Point mutations in a minibinder against a DinB-like protein

The target is a DinB-like domain-containing protein from Balneolaceae, represented by this sequence, which may be a single domain of it: MTDQEVTQEQYEQLIDDVSYLGDEAEALQYVIDRVPYSEDPPEGRSIYSTLKLIDHAQINYYRPIIEQIFSENRLIDLSHFEDYKDTFELDADDEKDVQKALRKIVKHRAALLNVLKKIPLIDWERGVKSKSGRVISLYDFVQGMVREERAHLKEIADLILIYQNEKLAQKEINAKAKNRQSN

The starting design is a 93-residue minibinder: MTLSELANEILDNPEGATTEDVQMVVAFLFVVQDSSDDAPKEEKEKFLKKIKEAKKLVEDHFENNTFDDPEQAEEDRKRMLKILKGEEKKVKQ

Structure prediction before any mutation:
Amino acid sequence: MTDQEVTQEQYEQLIDDVSYLGDEAEALQYVIDRVPYSEDPPEGRSIYSTLKLIDHAQINYYRPIIEQIFSENRLIDLSHFEDYKDTFELDADDEKDVQKALRKIVKHRAALLNVLKKIPLIDWERGVKSKSGRVISLYDFVQGMVREERAHLKEIADLILIYQNEKLAQKEINAKAKNRQSN
Amino acid sequence: MTLSELANEILDNPEGATTEDVQMVVAFLFVVQDSSDDAPKEEKEKFLKKIKEAKKLVEDHFENNTFDDPEQAEEDRKRMLKILKGEEKKVKQ
């Protein structure tokens, strides 16, 4: 039972949280060229692949489902949709244009925000059947989207810092080698 | 030069920083915050001080310079401050 009331304050905070991805994607444009964004780590996805996954999720999974939950007078069942991670493929000949990937995230997030801002407050309580069979609210579903995106952004941030730490370590090794040559 | 070294240089010597430099500082701080969600209280207090420094950097940069496209400059200022406010909010929670 999801008799959860959605307050104006909860709605406003959720909209802020949703908009934040666009702000972060815009900001990443200024640092991303300084890191090896196309390198595959020992485990998981490259920074670039993770950015493409984020955009794939919003345009091919979240936005279509949100629009159906809002527009249809029936209980939408998430078990009828493939997980976005299972439908994601990065083409082998992808150009790996990281700036274009970030611009697409920004553009598609802005479009999603326009959809969400048209949803009346009461309709955020609309039910959707999760894959476990539980009925959750549209609010919970969108909040879940934000949490998944935060996890992806954390993976990207972790990789950026790993590469920066490797760069510092190599700089220290090179400085030590120069000192030995000067002896 | 690492992003951390560059960010600290800009924060220490804000005169002459370009808008790109200022945006890089803002971006680096949110990267650090996103990676450090579970940081102890002492680390969070250090981060809050850096946020305050970055807010001042942003405000001073856009107040003290002239720009070819004032509308874009205002959008850049608002976006940067919004990011810093959001990171501050996350740390205080």

The site is almost entirely helical and draws on two stretches of the target. One, from Q13 to V35, presents the aromatic Y20 and Y30, the small A27 and the acidic D23, E24 and E26. The other, from R150 to K171, sets the nonpolar L153, A157, I160 and L161 among charged and polar residues. Binder helix 2 spans both, helix 4 lies mainly along the first, and the amino terminus sits near target Q164.

All structures and binding changes described here are computational predictions, not experimental observations. Each variant is made from, and compared with, the best design so far, called the baseline. Mutations always refer to the binder.

K90T replaces a helix 4 lysine that rests against target Y20 and lies near the like-charged target R150. The variant's affinity is estimated to be far lower than that of the baseline, and lysine stays. No reliable bound arrangement emerges, so new contacts cannot be assigned. Threonine may be too short to cover the tyrosine ring as the methylene groups of lysine do.

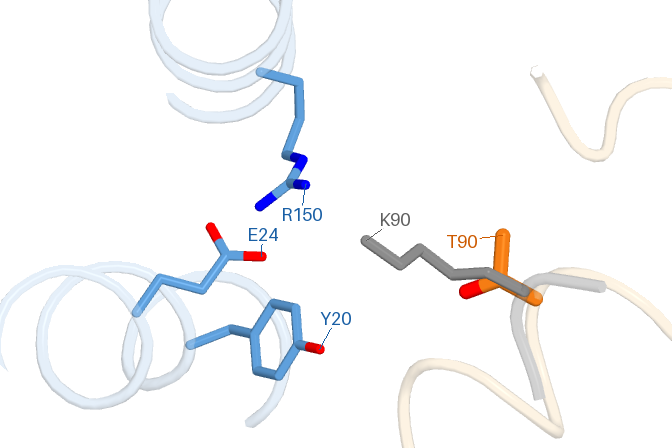
K90T laid onto the baseline pose near target Y20, E24 and R150, with the old side chain gray, the new one orange and target residues blue. In every panel, a dashed line is a polar contact in that particular model; only those that persist from model to model count as bonds in the text.

A27G removes a helix 2 methyl group that meets the target's own A27. The result is predicted to be a much better binder and becomes the baseline. Glycine only grazes target A27, Y30 and V31, but binder V26 and M80 now reach target Y30, and binder I83 reaches target A27, although binder L3 leaves target V31. Removing the methyl probably lets the helices settle closer, so that the benefit comes through neighboring residues.

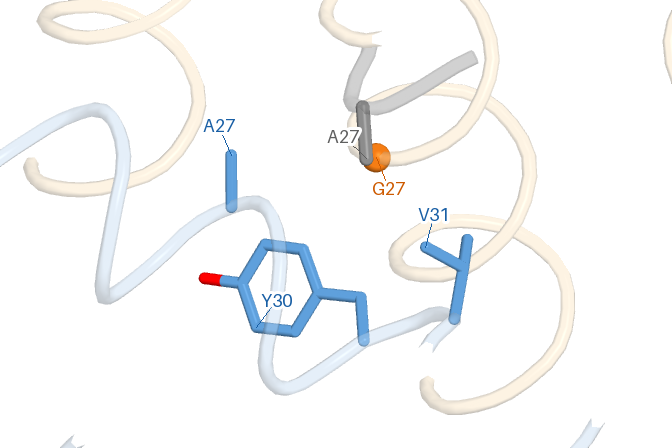
A27G with target A27, Y30 and V31.

Q23I exchanges a helix 2 glutamine lying against target Y30 for a branched, nonpolar residue. With this mutation, affinity is expected to fall sharply. Isoleucine still touches that tyrosine, but packing is lost between binder V26 and target Y30, binder R79 and target E26, and binder T2 and target L168. Its shorter, stiffer side chain may meet the ring in a way that unsettles the surrounding interface.

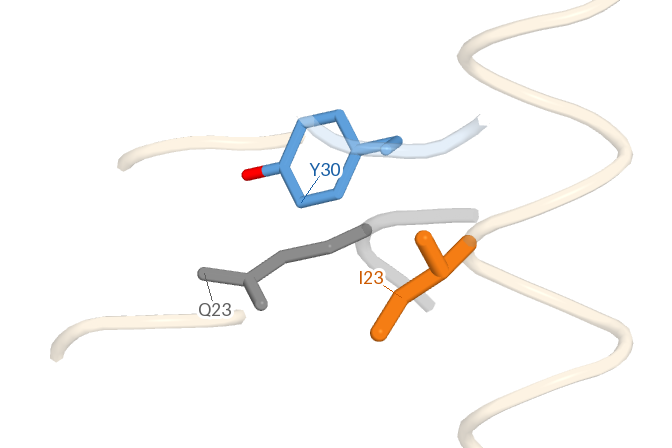
Q23I beside target Y30.

G27L puts leucine in place of the glycine that skims target A27, Y30 and V31. The modelled grip on the target loosens greatly, and glycine is retained. The variant cannot be placed on the target with confidence. A position that prefers glycine to alanine presumably has no room for leucine.

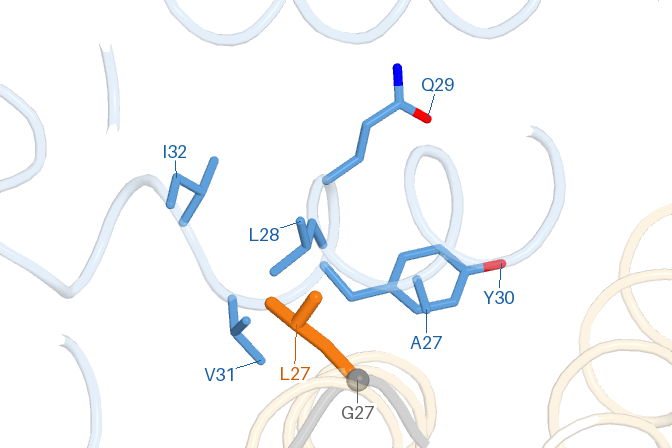
G27L laid onto the baseline pose, with target residues A27 through I32.

Q23N keeps the amide of the glutamine that contacts target Y30 but shortens its reach by one methylene. Predicted target engagement is greatly reduced relative to the baseline. Asparagine remains against the tyrosine and binder L3 regains target V31, yet binder V26 and M80 both leave target Y30, and binder R79 stops packing against target E26. Since both shorter replacements fare badly, one polar and one nonpolar, the length of glutamine seems to matter.

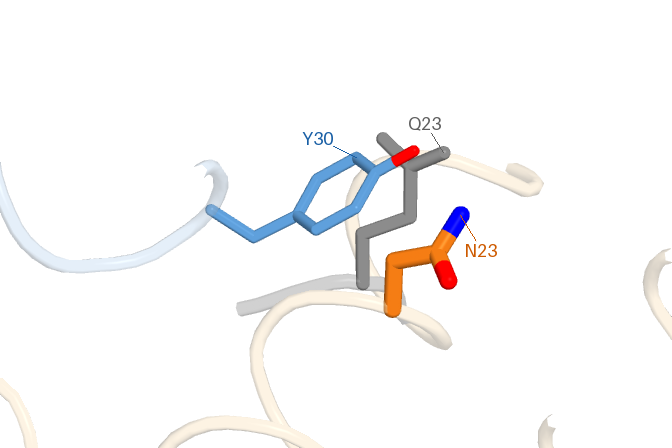
Q23N beside target Y30.

R79H alters a helix 4 arginine that lies along target E26 and forms a salt bridge with it. Computed affinity is reduced after this mutation, so arginine stays. Histidine keeps the packing and hydrogen bonds to target E26 and Y30, while binder F28 gains contact with target Q164. These additions apparently do not repay the loss of the salt bridge, which a short and mostly uncharged histidine is poorly suited to make.

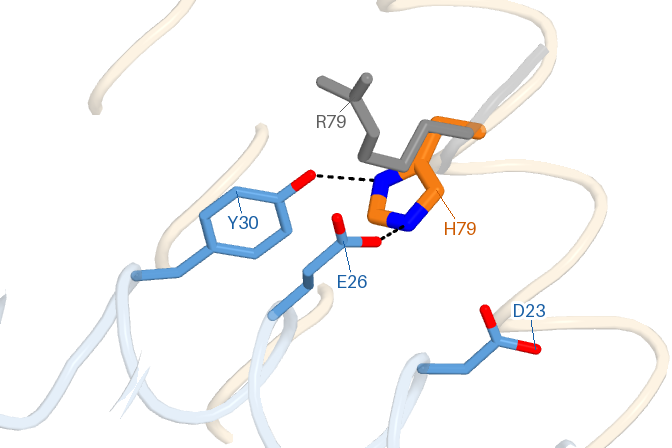
R79H with target D23, E26 and Y30.

D37N neutralizes a binder loop aspartate that has no persistent contact with the target. The variant's affinity is estimated to be close to that of the baseline, which is kept. Asparagine merely brushes target K154, suggesting that the position is too peripheral for this conservative change to register.

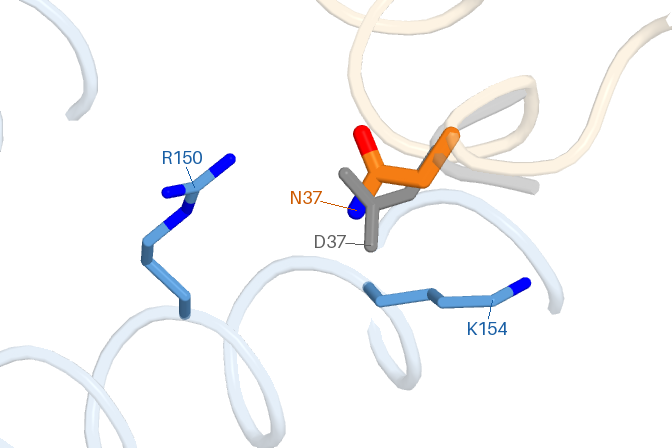
D37N with target R150 and K154.

S4P introduces proline near the start of helix 1, where serine makes only glancing contact with target Q164. This variant is predicted to be a better binder, and S4P joins A27G in the baseline. Proline sits against target Q164. Backbone hydrogen bonds form between binder M1 and target K167 and between binder K90 and target Y20, and binder Q93 hydrogen bonds to target D17, while binder I83 leaves target A27. Proline is well tolerated in the first turn of a helix, and here it may both supply a packing surface and steady the amino terminus.

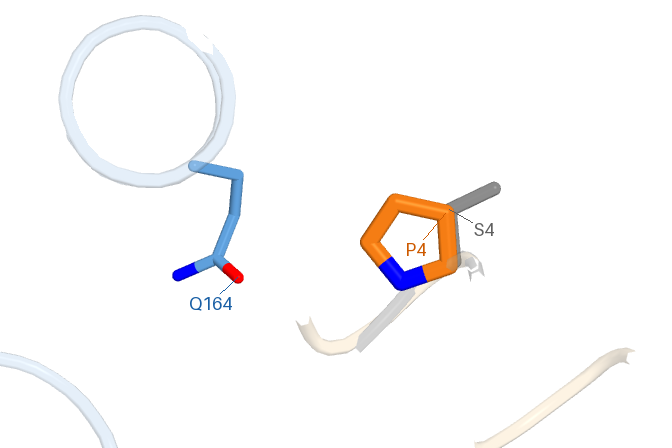
S4P beside target Q164.

E87T removes a helix 4 carboxylate that lies close to another, on target E24. Should the binder carry it, affinity is expected to hold steady, and it is not adopted. Threonine makes no lasting contact. Binder F30, D37 and I83 gain packing with target Y20, K154 and A27, respectively, but binder S35 and K90 lose their backbone hydrogen bonds to the target, and K90 its salt bridge to target E24. Gains and losses plausibly cancel.

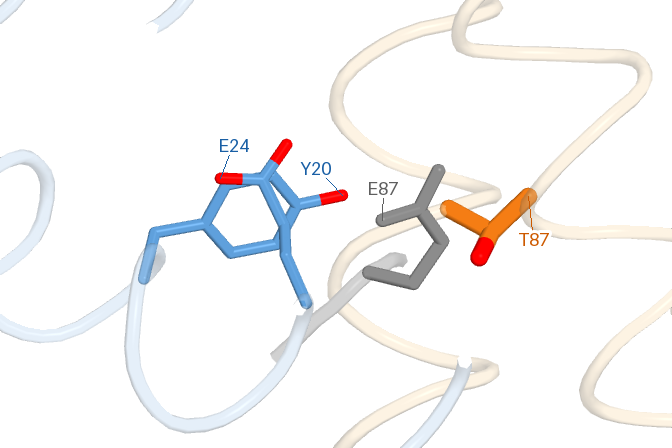
E87T with target Y20 and E24.

E87N replaces the same glutamate near target E24 with a neutral amide. The predicted grip neither tightens nor loosens appreciably, leaving the baseline as it is. Asparagine also stays clear of the target, while binder I83 meets target A27 and binder Q93 hydrogen bonds to target R150. Together, the two variants suggest that this pairing of like charges costs little.

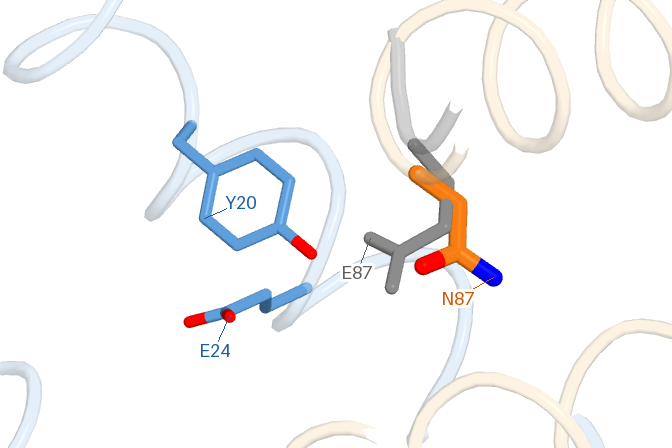
E87N with target Y20 and E24.

A39D adds a negative charge at a binder loop alanine with no regular target contact. Modelled engagement is far weaker than for the baseline, and no dependable complex is obtained. The contacts do not explain this result, though aspartate might disturb the loop or the binder's own fold.

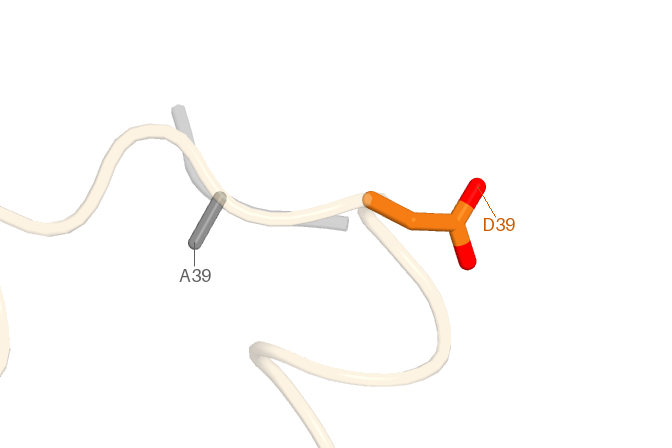
A39D laid onto the baseline pose, with no target residue near enough to be drawn.

G27I places a β-branched side chain where glycine lightly touches target A27, Y30 and V31. Predicted affinity is greatly reduced, and the binding geometry becomes uncertain. As with leucine, the likely cause is bulk at a point where binder and target need to approach closely.

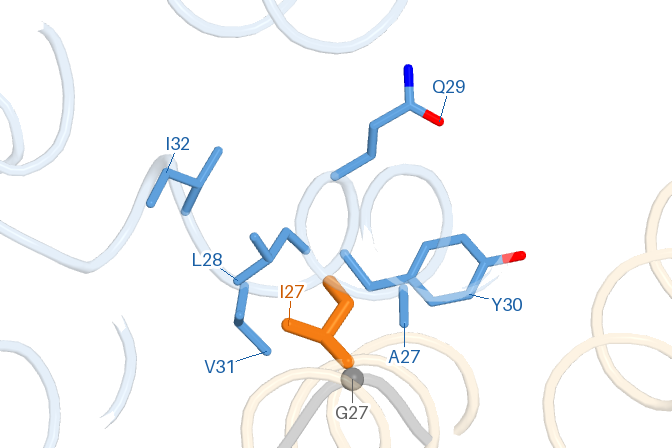
G27I laid onto the baseline pose, with target residues A27 through I32.

L3I changes a helix 1 leucine that contacts target R34 and Q164 and makes a backbone hydrogen bond to the latter. The variant's affinity is estimated to be lower than that of the baseline. Isoleucine keeps these interactions and adds target V31, while binder F30 and I83 gain target L28 and A27. However, binder F28 leaves target L161, and binder S35 and K90 lose backbone hydrogen bonds to target K154 and Y20. Moving the branch point may shift the whole binder unfavorably.

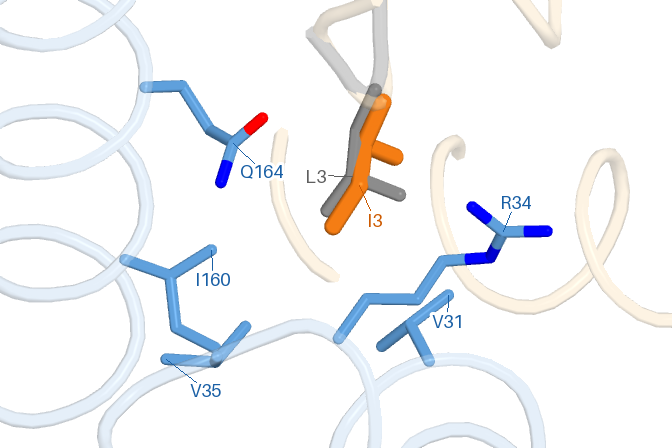
L3I with target V31, R34, V35, I160 and Q164.

V26M lengthens a helix 2 residue that leans on target Y30. The result is predicted to be a worse binder, and valine stays. Methionine still contacts the ring and binder L3 gains target V31, but binder M80 and I83 both lose target Y30. The longer chain probably crowds out the other residues that share this tyrosine.

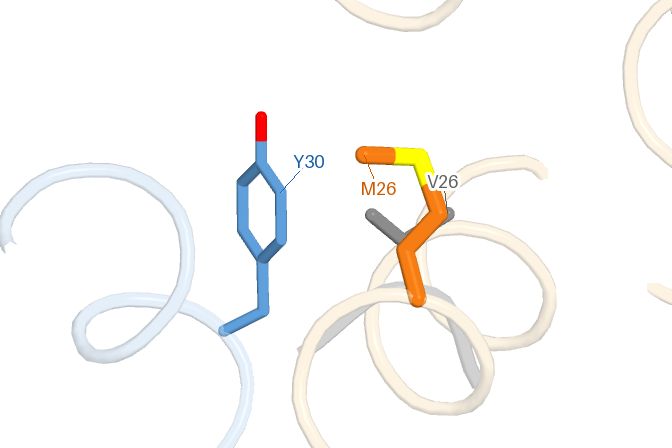
V26M beside target Y30.

K90L replaces a lysine that, in the current baseline, lies against target Y20 and the like-charged R150, with a backbone hydrogen bond to that tyrosine and a salt bridge to target E24. Affinity is expected to stay about level, and the mutation is not carried forward. Leucine retains only the packing on target Y20, while binder I83 gains target A27. Aliphatic contact with the ring therefore seems more important here than positive charge.

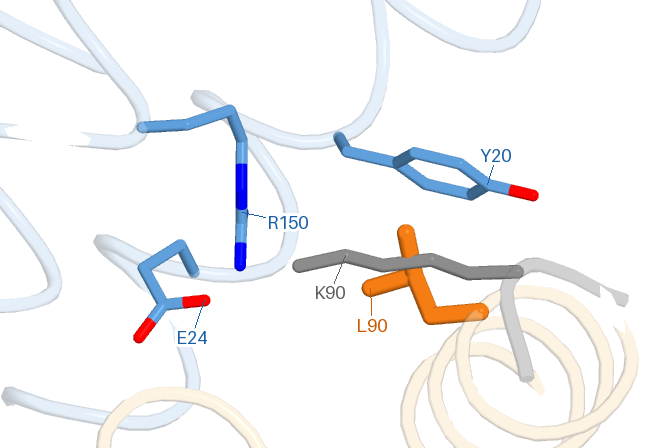
K90L with target Y20, E24 and R150.

K90Y substitutes an aromatic ring for the same lysine among target Y20, E24 and R150. The computed grip loosens greatly. The new tyrosine makes only slight contact with target R150 and no longer engages target Y20. Binder S35 also loses target A157, although binder I83 gains target A27. The rigid ring apparently cannot fit where lysine or leucine can.

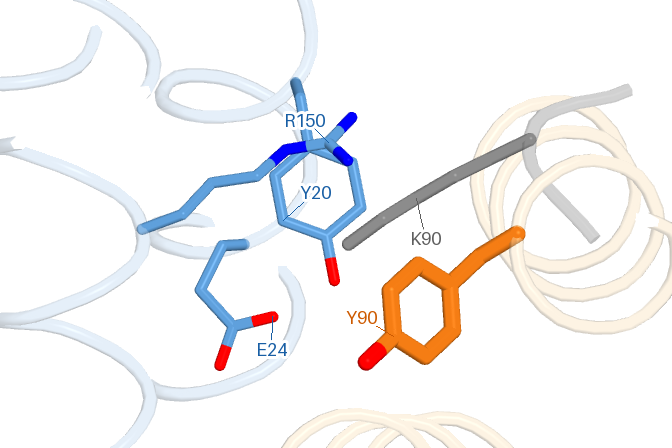
K90Y with target Y20, E24 and R150.

I83Q puts a polar residue in place of a helix 4 isoleucine seated against target E26 and Y30. Predicted engagement is reduced relative to the baseline. Glutamine only skims target D23, E26 and A27. Binder V26 and M80 lose target Y30, and binder K90 loses its backbone hydrogen bond, though binder L3 gains target V31 and binder F30 and D34 gain target Y20. Isoleucine likely helps hold together the nonpolar cluster around target Y30.

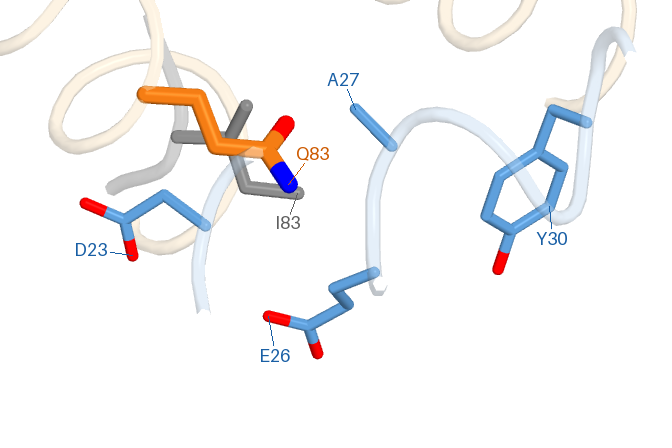
I83Q with target D23, E26, A27 and Y30.

D34M exchanges a helix 2 aspartate near the like-charged target E24 for a flexible, nonpolar residue. Computed affinity is improved, and the mutation is kept. Methionine lies against target R150, L153, K154 and A157, and binder F30, K82 and I83 gain packing with target L28, D23 and A27, respectively. Binder S35 and K90 give up their backbone hydrogen bonds to the target, and K90 its salt bridge to target E24. Methionine probably fills a patch lined partly by the aliphatic stems of basic residues, although this cannot be separated from relief of charge repulsion.

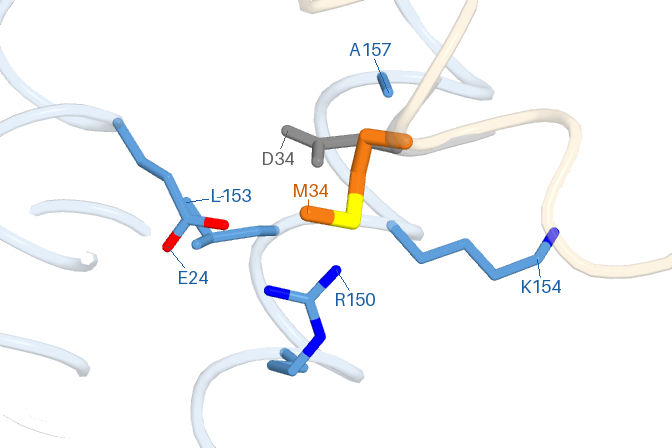
D34M with target E24, R150, L153, K154 and A157.

The best design overall is A27G/S4P/D34M, which has a confidently modelled interface and is predicted to bind far better than the start. Its sequence is: MTLPELANEILDNPEGATTEDVQMVVGFLFVVQMSSDDAPKEEKEKFLKKIKEAKKLVEDHFENNTFDDPEQAEEDRKRMLKILKGEEKKVKQ

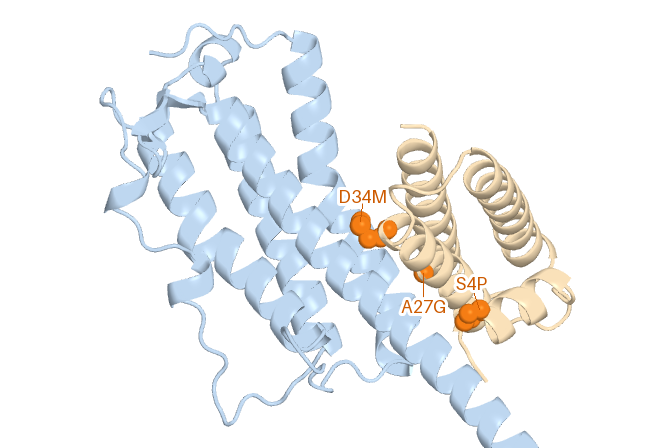
The final complex, with the target pale blue, the binder pale orange and the A27G/S4P/D34M positions as orange spheres.

The predictions favor a binder whose helix 2 lies very close to the target, with glycine at position 27 opposite target A27 and methionine at 34 against target L153 and A157. Binder F28, F30 and V31 add nonpolar contacts, though they are not varied here. Target Y30 is best surrounded by a long glutamine at binder position 23, a compact valine at 26 and a nonpolar isoleucine at 83, alongside M80. Elsewhere on the binder, the predictions favor arginine at 79 to pair with target E26, lysine or leucine at 90 to cover target Y20, and leucine and proline at 3 and 4 against target Q164. Binder positions 37 and 87 tolerate the neutral polar residues tried. The predictions disfavor any side chain tried at 27, shortening at 23, extra length at 26, β-branching at 3, histidine at 79, glutamine at 83, threonine or tyrosine at 90, and aspartate at loop position 39.